Side-chain swaps in an antibody Fv against an archaeal Lrp-family regulator

A phenylalanine on a helix, flanked by charged residues and lying beside a strand that carries a tyrosine and a proline, is the landmark of this site. It belongs to the target, an archaeal DNA-binding transcriptional regulator of the Lrp family, possibly represented here by a single domain.

Target sequence: MSVGFVLINVTPGKERDVFDLLLKEPDIPEIYPLFGEYDLIAKVMVKDFDQLSDIVFNRIRKINGVTDTKTLTGGKF

Starting Fv: VH: QVQLVQSGAEVKKPGSSVKVSCKASGGIFSLSDIHWVRQAPGQGLEWIGRILVFYDSTNYNQKFKGRATITADKSTSTAYMELSSLRSEDTAVYYCARPEIFQPGILSYWGQGTLVTVSS VL: QIQLTQSPSSLSASVGDRVTITCSASSSVSFFYWYQQKPGKAPKAWIYYASNLQSGVPSRFSGSGSGTDYTLTISSLQPEDFATYYCQQRYGIDWTFGGGTKVEIK

Here is the predicted structure of the unmutated complex.
Amino acid sequence: MSVGFVLINVTPGKERDVFDLLLKEPDIPEIYPLFGEYDLIAKVMVKDFDQLSDIVFNRIRKINGVTDTKTLTGGKF
Amino acid sequence: QVQLVQSGAEVKKPGSSVKVSCKASGGIFSLSDIHWVRQAPGQGLEWIGRILVFYDSTNYNQKFKGRATITADKSTSTAYMELSSLRSEDTAVYYCARPEIFQPGILSYWGQGTLVTVSS
Amino acid sequence: QIQLTQSPSSLSASVGDRVTITCSASSSVSFFYWYQQKPGKAPKAWIYYASNLQSGVPSRFSGSGSGTDYTLTISSLQPEDFATYYCQQRYGIDWTFGGGTKVEIK
Repeated sequence: MSVGFVLINVTPGKERDVFDLLLKEPDIPEIYPLFGEYDLIAKVMVKDFDQLSDIVFNRIRKINGVTDTKTLTGGKF
Repeated sequence: QVQLVQSGAEVKKPGSSVKVSCKASGGIFSLSDIHWVRQAPGQGLEWIGRILVFYDSTNYNQKFKGRATITADKSTSTAYMELSSLRSEDTAVYYCARPEIFQPGILSYWGQGTLVTVSS
Repeated sequence: QIQLTQSPSSLSASVGDRVTITCSASSSVSFFYWYQQKPGKAPKAWIYYASNLQSGVPSRFSGSGSGTDYTLTISSLQPEDFATYYCQQRYGIDWTFGGGTKVEIK
């Protein structure tokens, strides 16, 4: 298993709704609010880059209120 | 160094409510994910629910939905768990607990526990 | 809600014994954890993500498993290991503990 981090920005006023939806994701063990440029950071546990890409594009970015994301890898894939 | 200090033991009558407090020190309270877990005498652990303080985001074990209310007060760095319509089966030690931030979601920090006794 | 069944509910063992505790989930879970609890004390975080030891946990402890079936093993039981061990799972917002396994002196 490898680790990815996803920085997430959210439409103002939808932060709690997006946070609550991300909590339901079985592949996201940890999600935290942030101060500054991004609103949330999610830790994602994945087998490979294809799974990471699927989670980002098909699950996180599909949530109503997510405006953009930035993916950071933990250095191992 | 995160510390969680809970309110003292309580004796309650059936049908009443109890509100247990959990005062946090160390770390950043506004970012805290505070969980409540209970343990009846001689029994196992039972997850009640949690609150993420930053968003006032709560989730409850379905067993307690409608009876448990978890809140937080940022000005005092204190989380609360209120359990209503108490029954003798609610006699337990109630713990608050939280994970370490930016670490695995295991509950690393635990309060000392609060004994709530429900008896006639 | 996902249920966790620990086996055995209790066991008696001698210092030096190999001890294996199992935890079975009613369906696949995302993340799996173990806690140690001694009488009169709050639980301690012990093993995270099924197999990773918390800081300070002796290397005689190990965890394994995936899907629905998980184990905690103590390779050579020590006097300080007599405690109750709880498994705990997470699937989204669903957090569930097992019923516990009490490890006692024979």

All structures and outcomes were computed, and none was confirmed by experiment. Numbering is sequential along each chain and follows no antibody scheme. Binder residues are marked VH or VL, and unmarked residues are the target's. Each step was made on the best design so far, the incumbent, and compared with it.

Step 1. The swap VH R50M put methionine in place of a CDR-H2 arginine that only grazed the target's helix at Phe19, the landmark, and Leu23. The variant ranked lower and was set aside. It could not be placed reliably on the target, and the arginine's faint contacts did not explain the loss.

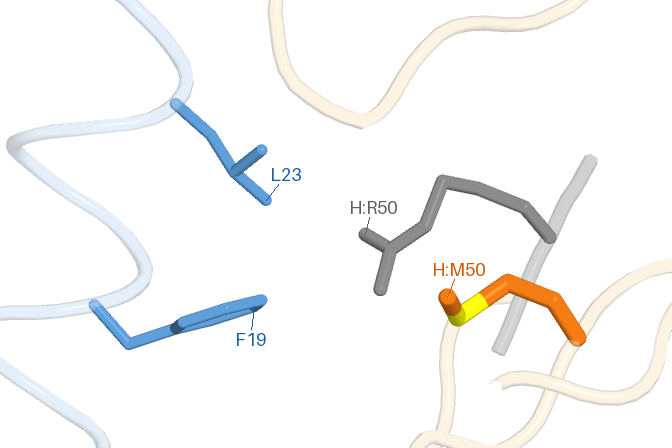
VH R50M beside Phe19 and Leu23, with the old side chain gray, the new one orange and target residues blue. The close-ups each come from a single predicted structure, whose polar contacts are dashed; the text follows the consensus of the predictions, so the two can differ.

Step 2. In CDR-H3, VH F102Y added a hydroxyl to a ring that lay against the strand residues Tyr32 and Ile41, while its backbone hydrogen-bonded to Tyr32. Predicted affinity decreased, so the phenylalanine stayed. No dependable pose emerged, but a hydroxyl may have been costly to bury against these largely nonpolar neighbours.

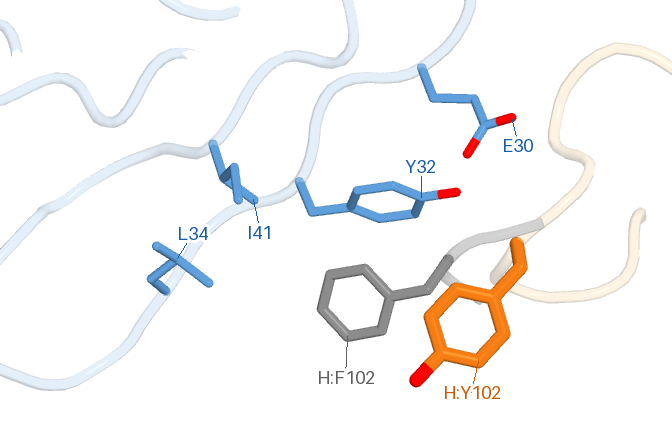
VH F102Y with target residues Glu30, Tyr32, Leu34 and Ile41.

Step 3. VL Phe31, in CDR-L1, covered the target loop from Pro26 to Pro29 and reached Met45. With the swap VL F31R, the modelled interface deteriorated and the incumbent stood. The arginine's contacts were uncertain. A flexible, charged chain was probably a poor substitute for a flat ring against prolines and methionine, even with Asp27 nearby.

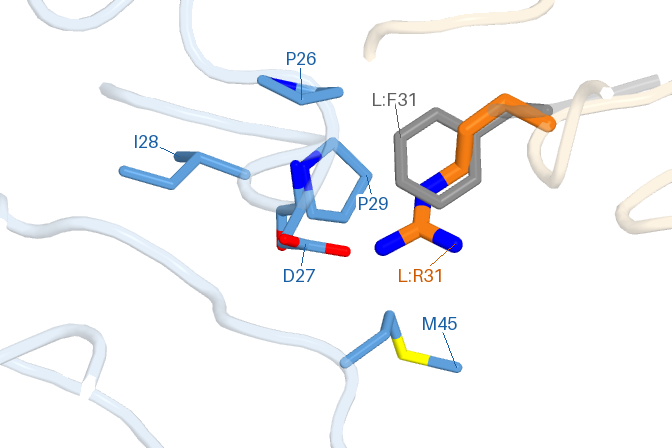
VL F31R laid onto the earlier design's pose, with target Pro26, Asp27, Ile28, Pro29 and Met45.

Step 4. VL Y49I replaced a CDR-L2 tyrosine that rested on Pro29 and Met45 and hydrogen-bonded to Glu30. This design ranked below the incumbent, and its placement was unresolved. Isoleucine is hydrophobic but shorter and has no hydroxyl, so it presumably could not serve a patch that mixes nonpolar and charged groups.

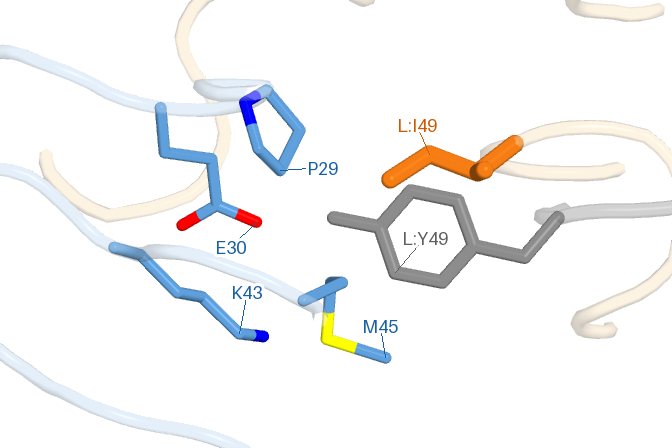
VL Y49I among target residues Pro29, Glu30, Lys43 and Met45.

Step 5. The CDR-L3 swap VL R90I removed an arginine that hydrogen-bonded to the backbone of Ile28 and Pro29 and leaned on that proline. Predicted affinity fell, and the arginine was retained. The new complex was too uncertain to read. Arginine can donate hydrogen bonds to a loop's exposed carbonyls, and losing that ability was the likely cost.

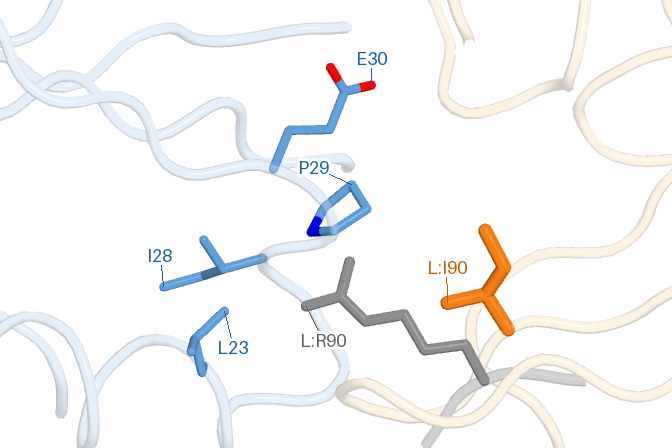
VL R90I near target Leu23, Ile28, Pro29 and Glu30.

Step 6. VH L31G deleted the CDR-H1 side chain that touched Pro33 and Phe35. The result ranked lower and was dropped. No trustworthy binding geometry was found. Glycine offers no side chain for packing and also loosens the backbone, and either effect could have contributed.

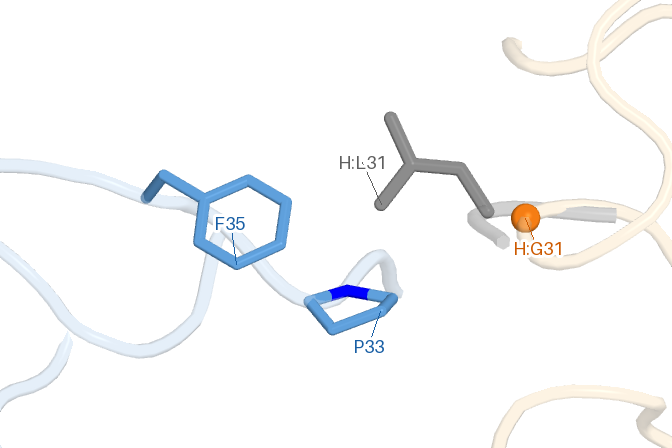
VH L31G next to target Pro33 and Phe35.

Step 7. VH L52F enlarged a CDR-H2 leucine that sat against Phe19 and Pro33. Predicted affinity increased greatly, and this variant became the incumbent. The phenylalanine touched the same residues, while VH Leu31 lost Phe35 and VH Gln103 lost its backbone hydrogen bond to Tyr32. The contacts alone therefore did not explain the gain. Plausibly the broader ring filled the space between helix and strand better, since aromatic faces pair well with both phenylalanine and proline.

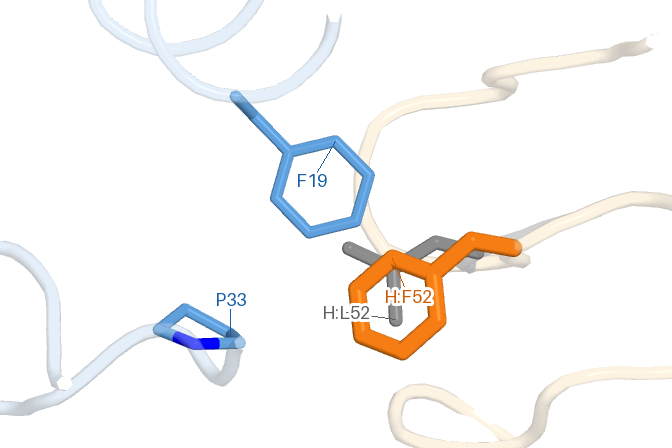
VH L52F with Phe19 and Pro33 of the target.

Step 8. VL Y49Q put glutamine at the CDR-L2 tyrosine, which in the new incumbent contacted Pro29 and Met45. The variant ranked far lower and was discarded. It had no reliable pose to inspect. Since neither a nonpolar isoleucine nor a polar glutamine could stand in, the position seemed to need the ring's shape or reach, perhaps together with its hydroxyl.

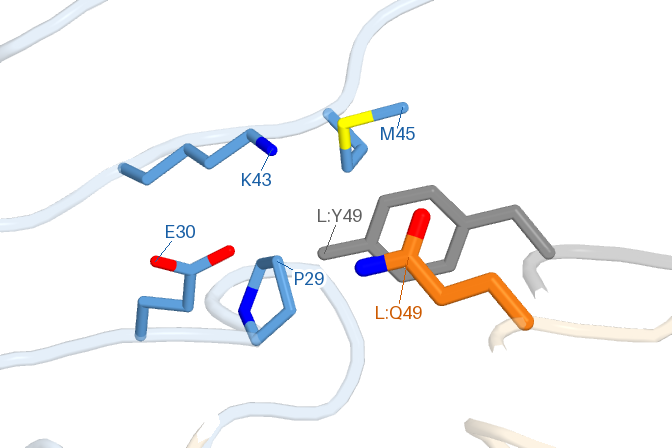
VL Y49Q with target Pro29, Glu30, Lys43 and Met45.

Step 9. VH Y55Q changed a CDR-H2 tyrosine nestled among Glu15, Arg16 and Phe19 of the helix and Pro33 and Leu40 of the strands, its backbone hydrogen-bonded to Arg16. The modelled interface deteriorated sharply, leaving the incumbent in place. Where the glutamine would sit was unclear, but a slimmer, polar side chain probably left this hollow poorly filled.

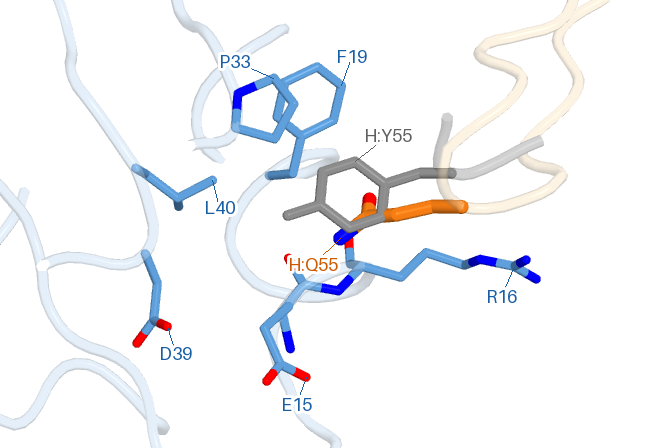
VH Y55Q amid target Glu15, Arg16, Phe19, Pro33, Asp39 and Leu40.

Step 10. VH F102M exchanged the CDR-H3 phenylalanine, which held Tyr32 through packing and a backbone hydrogen bond, for methionine. Predicted affinity decreased, and the swap was not kept. The methionine merely brushed Glu30. VH Ile101 traded its packing on Tyr32 for a backbone hydrogen bond, VH Pro104 settled against Glu30, and VH Leu31 left Pro33. Taken with step 2, this suggested that a plain aromatic ring seated the loop better than a flexible or hydroxylated side chain.

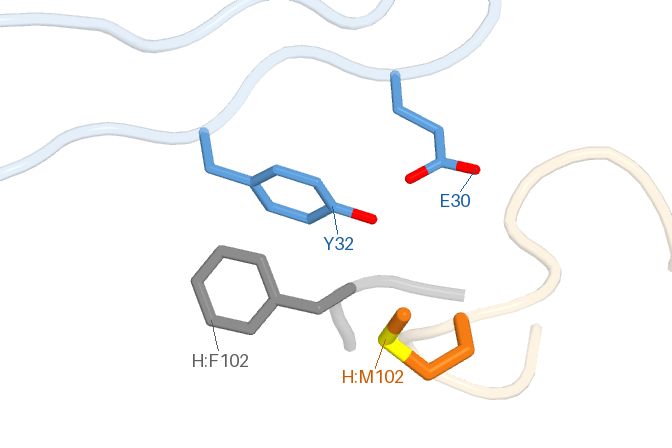
VH F102M beside target Glu30 and Tyr32.

Step 11. Also in CDR-H3, VH P104N replaced a proline that made only glancing contact with Glu30. The design ranked higher and took over as incumbent. The asparagine itself just skimmed Glu30 and Lys43, but VH Phe102 gained a backbone hydrogen bond to Glu30, VL Tyr49 hydrogen-bonded to Lys43, and VH Phe52 reached Tyr32. The benefit looked indirect: releasing proline's constraint on the backbone may have let the surrounding residues fit more closely.

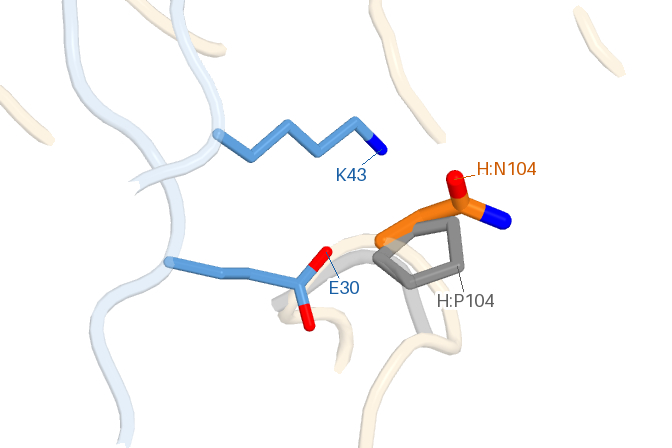
VH P104N beside target Glu30 and Lys43.

Step 12. VH R50E reversed the charge of the CDR-H2 arginine, then in light contact with Leu23. The modelled interface deteriorated, so arginine remained. The glutamate found no lasting partner on the target. VH Phe52 shifted from Tyr32 and Pro33 to Leu23, VL Arg90 lost a hydrogen bond to the Leu23 backbone, and the VH Gln103 backbone gained one to Lys43. As methionine had also ranked lower, the arginine may have helped by positioning its neighbours or by complementing a fairly acidic surface.

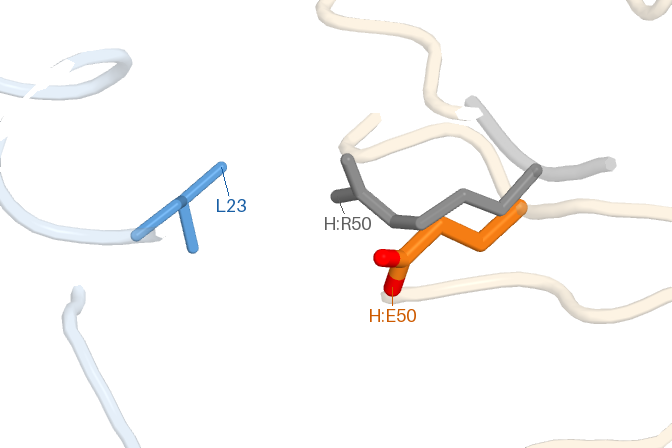
VH R50E with Leu23 of the target.

Step 13. VH Y55E introduced an acid where the tyrosine lay against Glu15, Arg16, Phe19, Pro33 and Leu40. A large decrease in predicted affinity followed, and the incumbent held. The variant's position on the target was doubtful. Any attraction to Arg16 was probably outweighed by the lost ring and by putting a negative charge near Glu15 and nonpolar side chains.

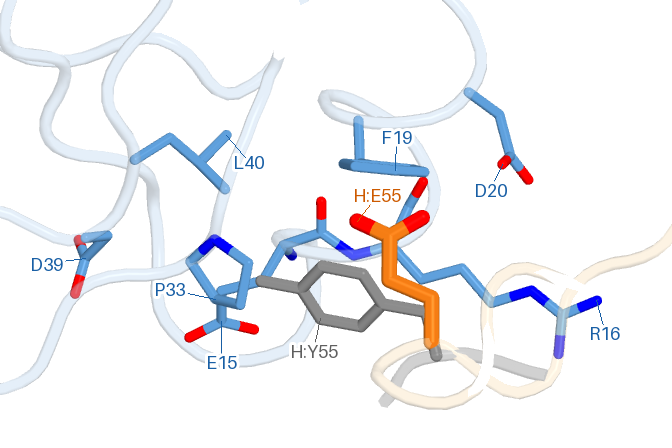
VH Y55E laid onto the earlier design's pose, with target Glu15, Arg16, Phe19, Asp20, Pro33, Asp39 and Leu40.

Step 14. VH Y55R tried a positive charge at the same tyrosine, between the target's helix and its Pro33 and Leu40. It ranked far below the incumbent and gave no credible arrangement of the complex. With neutral, acidic and basic polar side chains all faring badly, the hollow appeared to favor an aromatic surface over pairing with the charges at its edge.

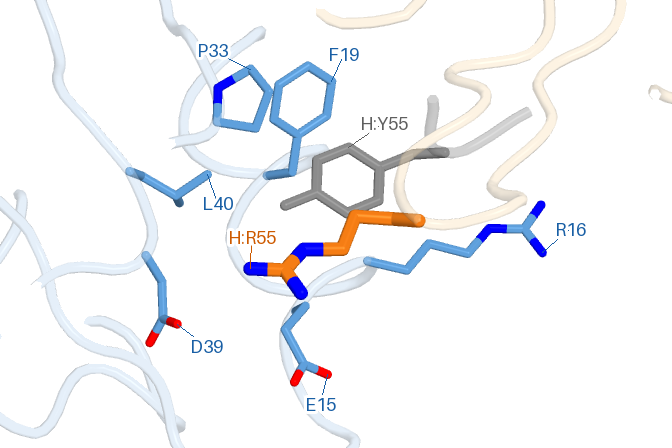
VH Y55R among target Glu15, Arg16, Phe19, Pro33, Asp39 and Leu40.

Step 15. VH Y55F removed only the hydroxyl from that tyrosine, which touched Glu15, Arg16, Phe19, Pro33 and Leu40. The modelled interface improved, and the swap was carried forward. Phenylalanine kept all those partners and the backbone hydrogen bond to Arg16, while VH Arg50 closed onto Leu23 and VH Phe102 onto Ile41. The ring thus seemed to be the useful part, and shedding the hydroxyl may have made it easier to bury.

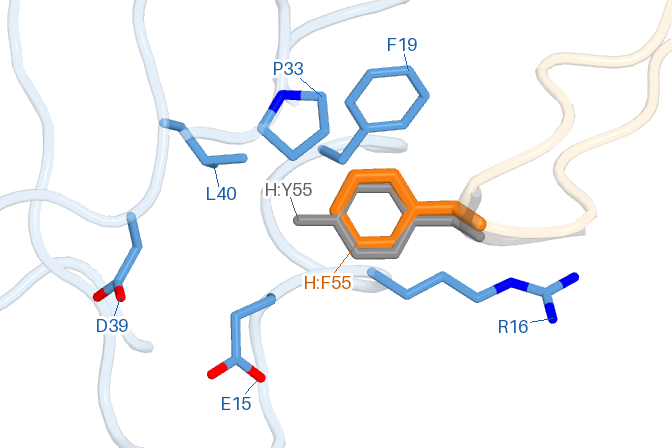
VH Y55F with target Glu15, Arg16, Phe19, Pro33, Asp39 and Leu40.

Step 16. VL F31L substituted leucine for the CDR-L1 ring spanning Pro26, Asp27, Ile28, Pro29 and Met45. Predicted affinity decreased, and the incumbent was unchanged. Leucine reached only Pro29, and VH Arg50 lost its packing against Leu23. Together with the arginine of step 3, this implied that the loop needed a broad, flat cover, which a smaller hydrophobic group could not supply.

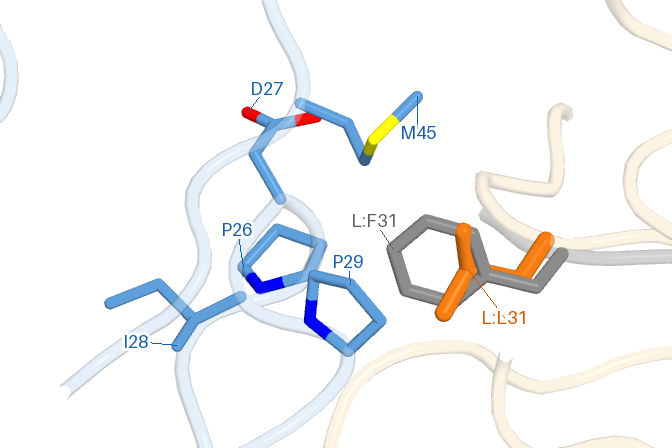
VL F31L beside target Pro26, Asp27, Ile28, Pro29 and Met45.

The best design overall came from step 15 and carried VH L52F, VH Y55F and VH P104N. It ranked far higher than the start, and its interface was predicted with confidence.

Final Fv: VH: QVQLVQSGAEVKKPGSSVKVSCKASGGIFSLSDIHWVRQAPGQGLEWIGRIFVFFDSTNYNQKFKGRATITADKSTSTAYMELSSLRSEDTAVYYCARPEIFQNGILSYWGQGTLVTVSS VL: QIQLTQSPSSLSASVGDRVTITCSASSSVSFFYWYQQKPGKAPKAWIYYASNLQSGVPSRFSGSGSGTDYTLTISSLQPEDFATYYCQQRYGIDWTFGGGTKVEIK

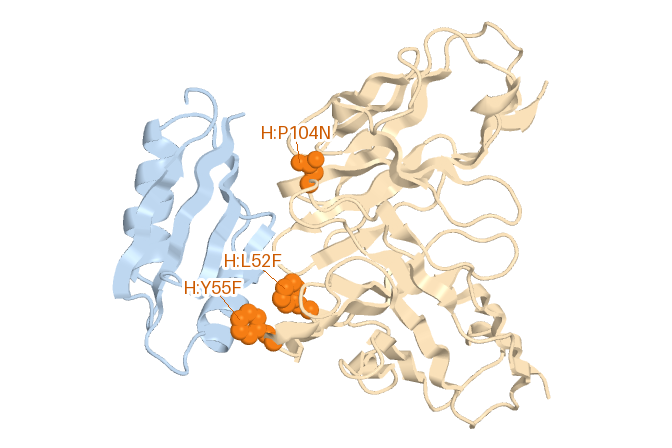
The whole final complex, with the target pale blue, the binder pale orange and the side chains that differ from the start as orange spheres.

Against this target, the predictions favored aromatic rings across the interface. The patch around Phe19 and Pro33 preferred phenylalanine at VH 52 and VH 55, supported by VH Leu31. The strand surface at Phe5, Tyr32 and Ile41 preferred phenylalanine at VH 102. The loop from Pro26 to Pro29 was best covered by VL Phe31, while VL Tyr49 packed against Met45 and hydrogen-bonded to Lys43.

Around those rings, the favored polar residues were VL Arg90, bonding to the target's backbone, VH Arg50, lying against Leu23, and VH Asn104, which in the final model hydrogen-bonded to Lys43 and, through its backbone, to Glu30.

Above all, the predictions argued against glutamine or a charged residue at VH 55 and glutamine at VL 49. They also disfavored trading the tested rings for nonaromatic side chains, adding a hydroxyl at VH 55 or VH 102, replacing either arginine, and using glycine at VH 31 or proline at VH 104.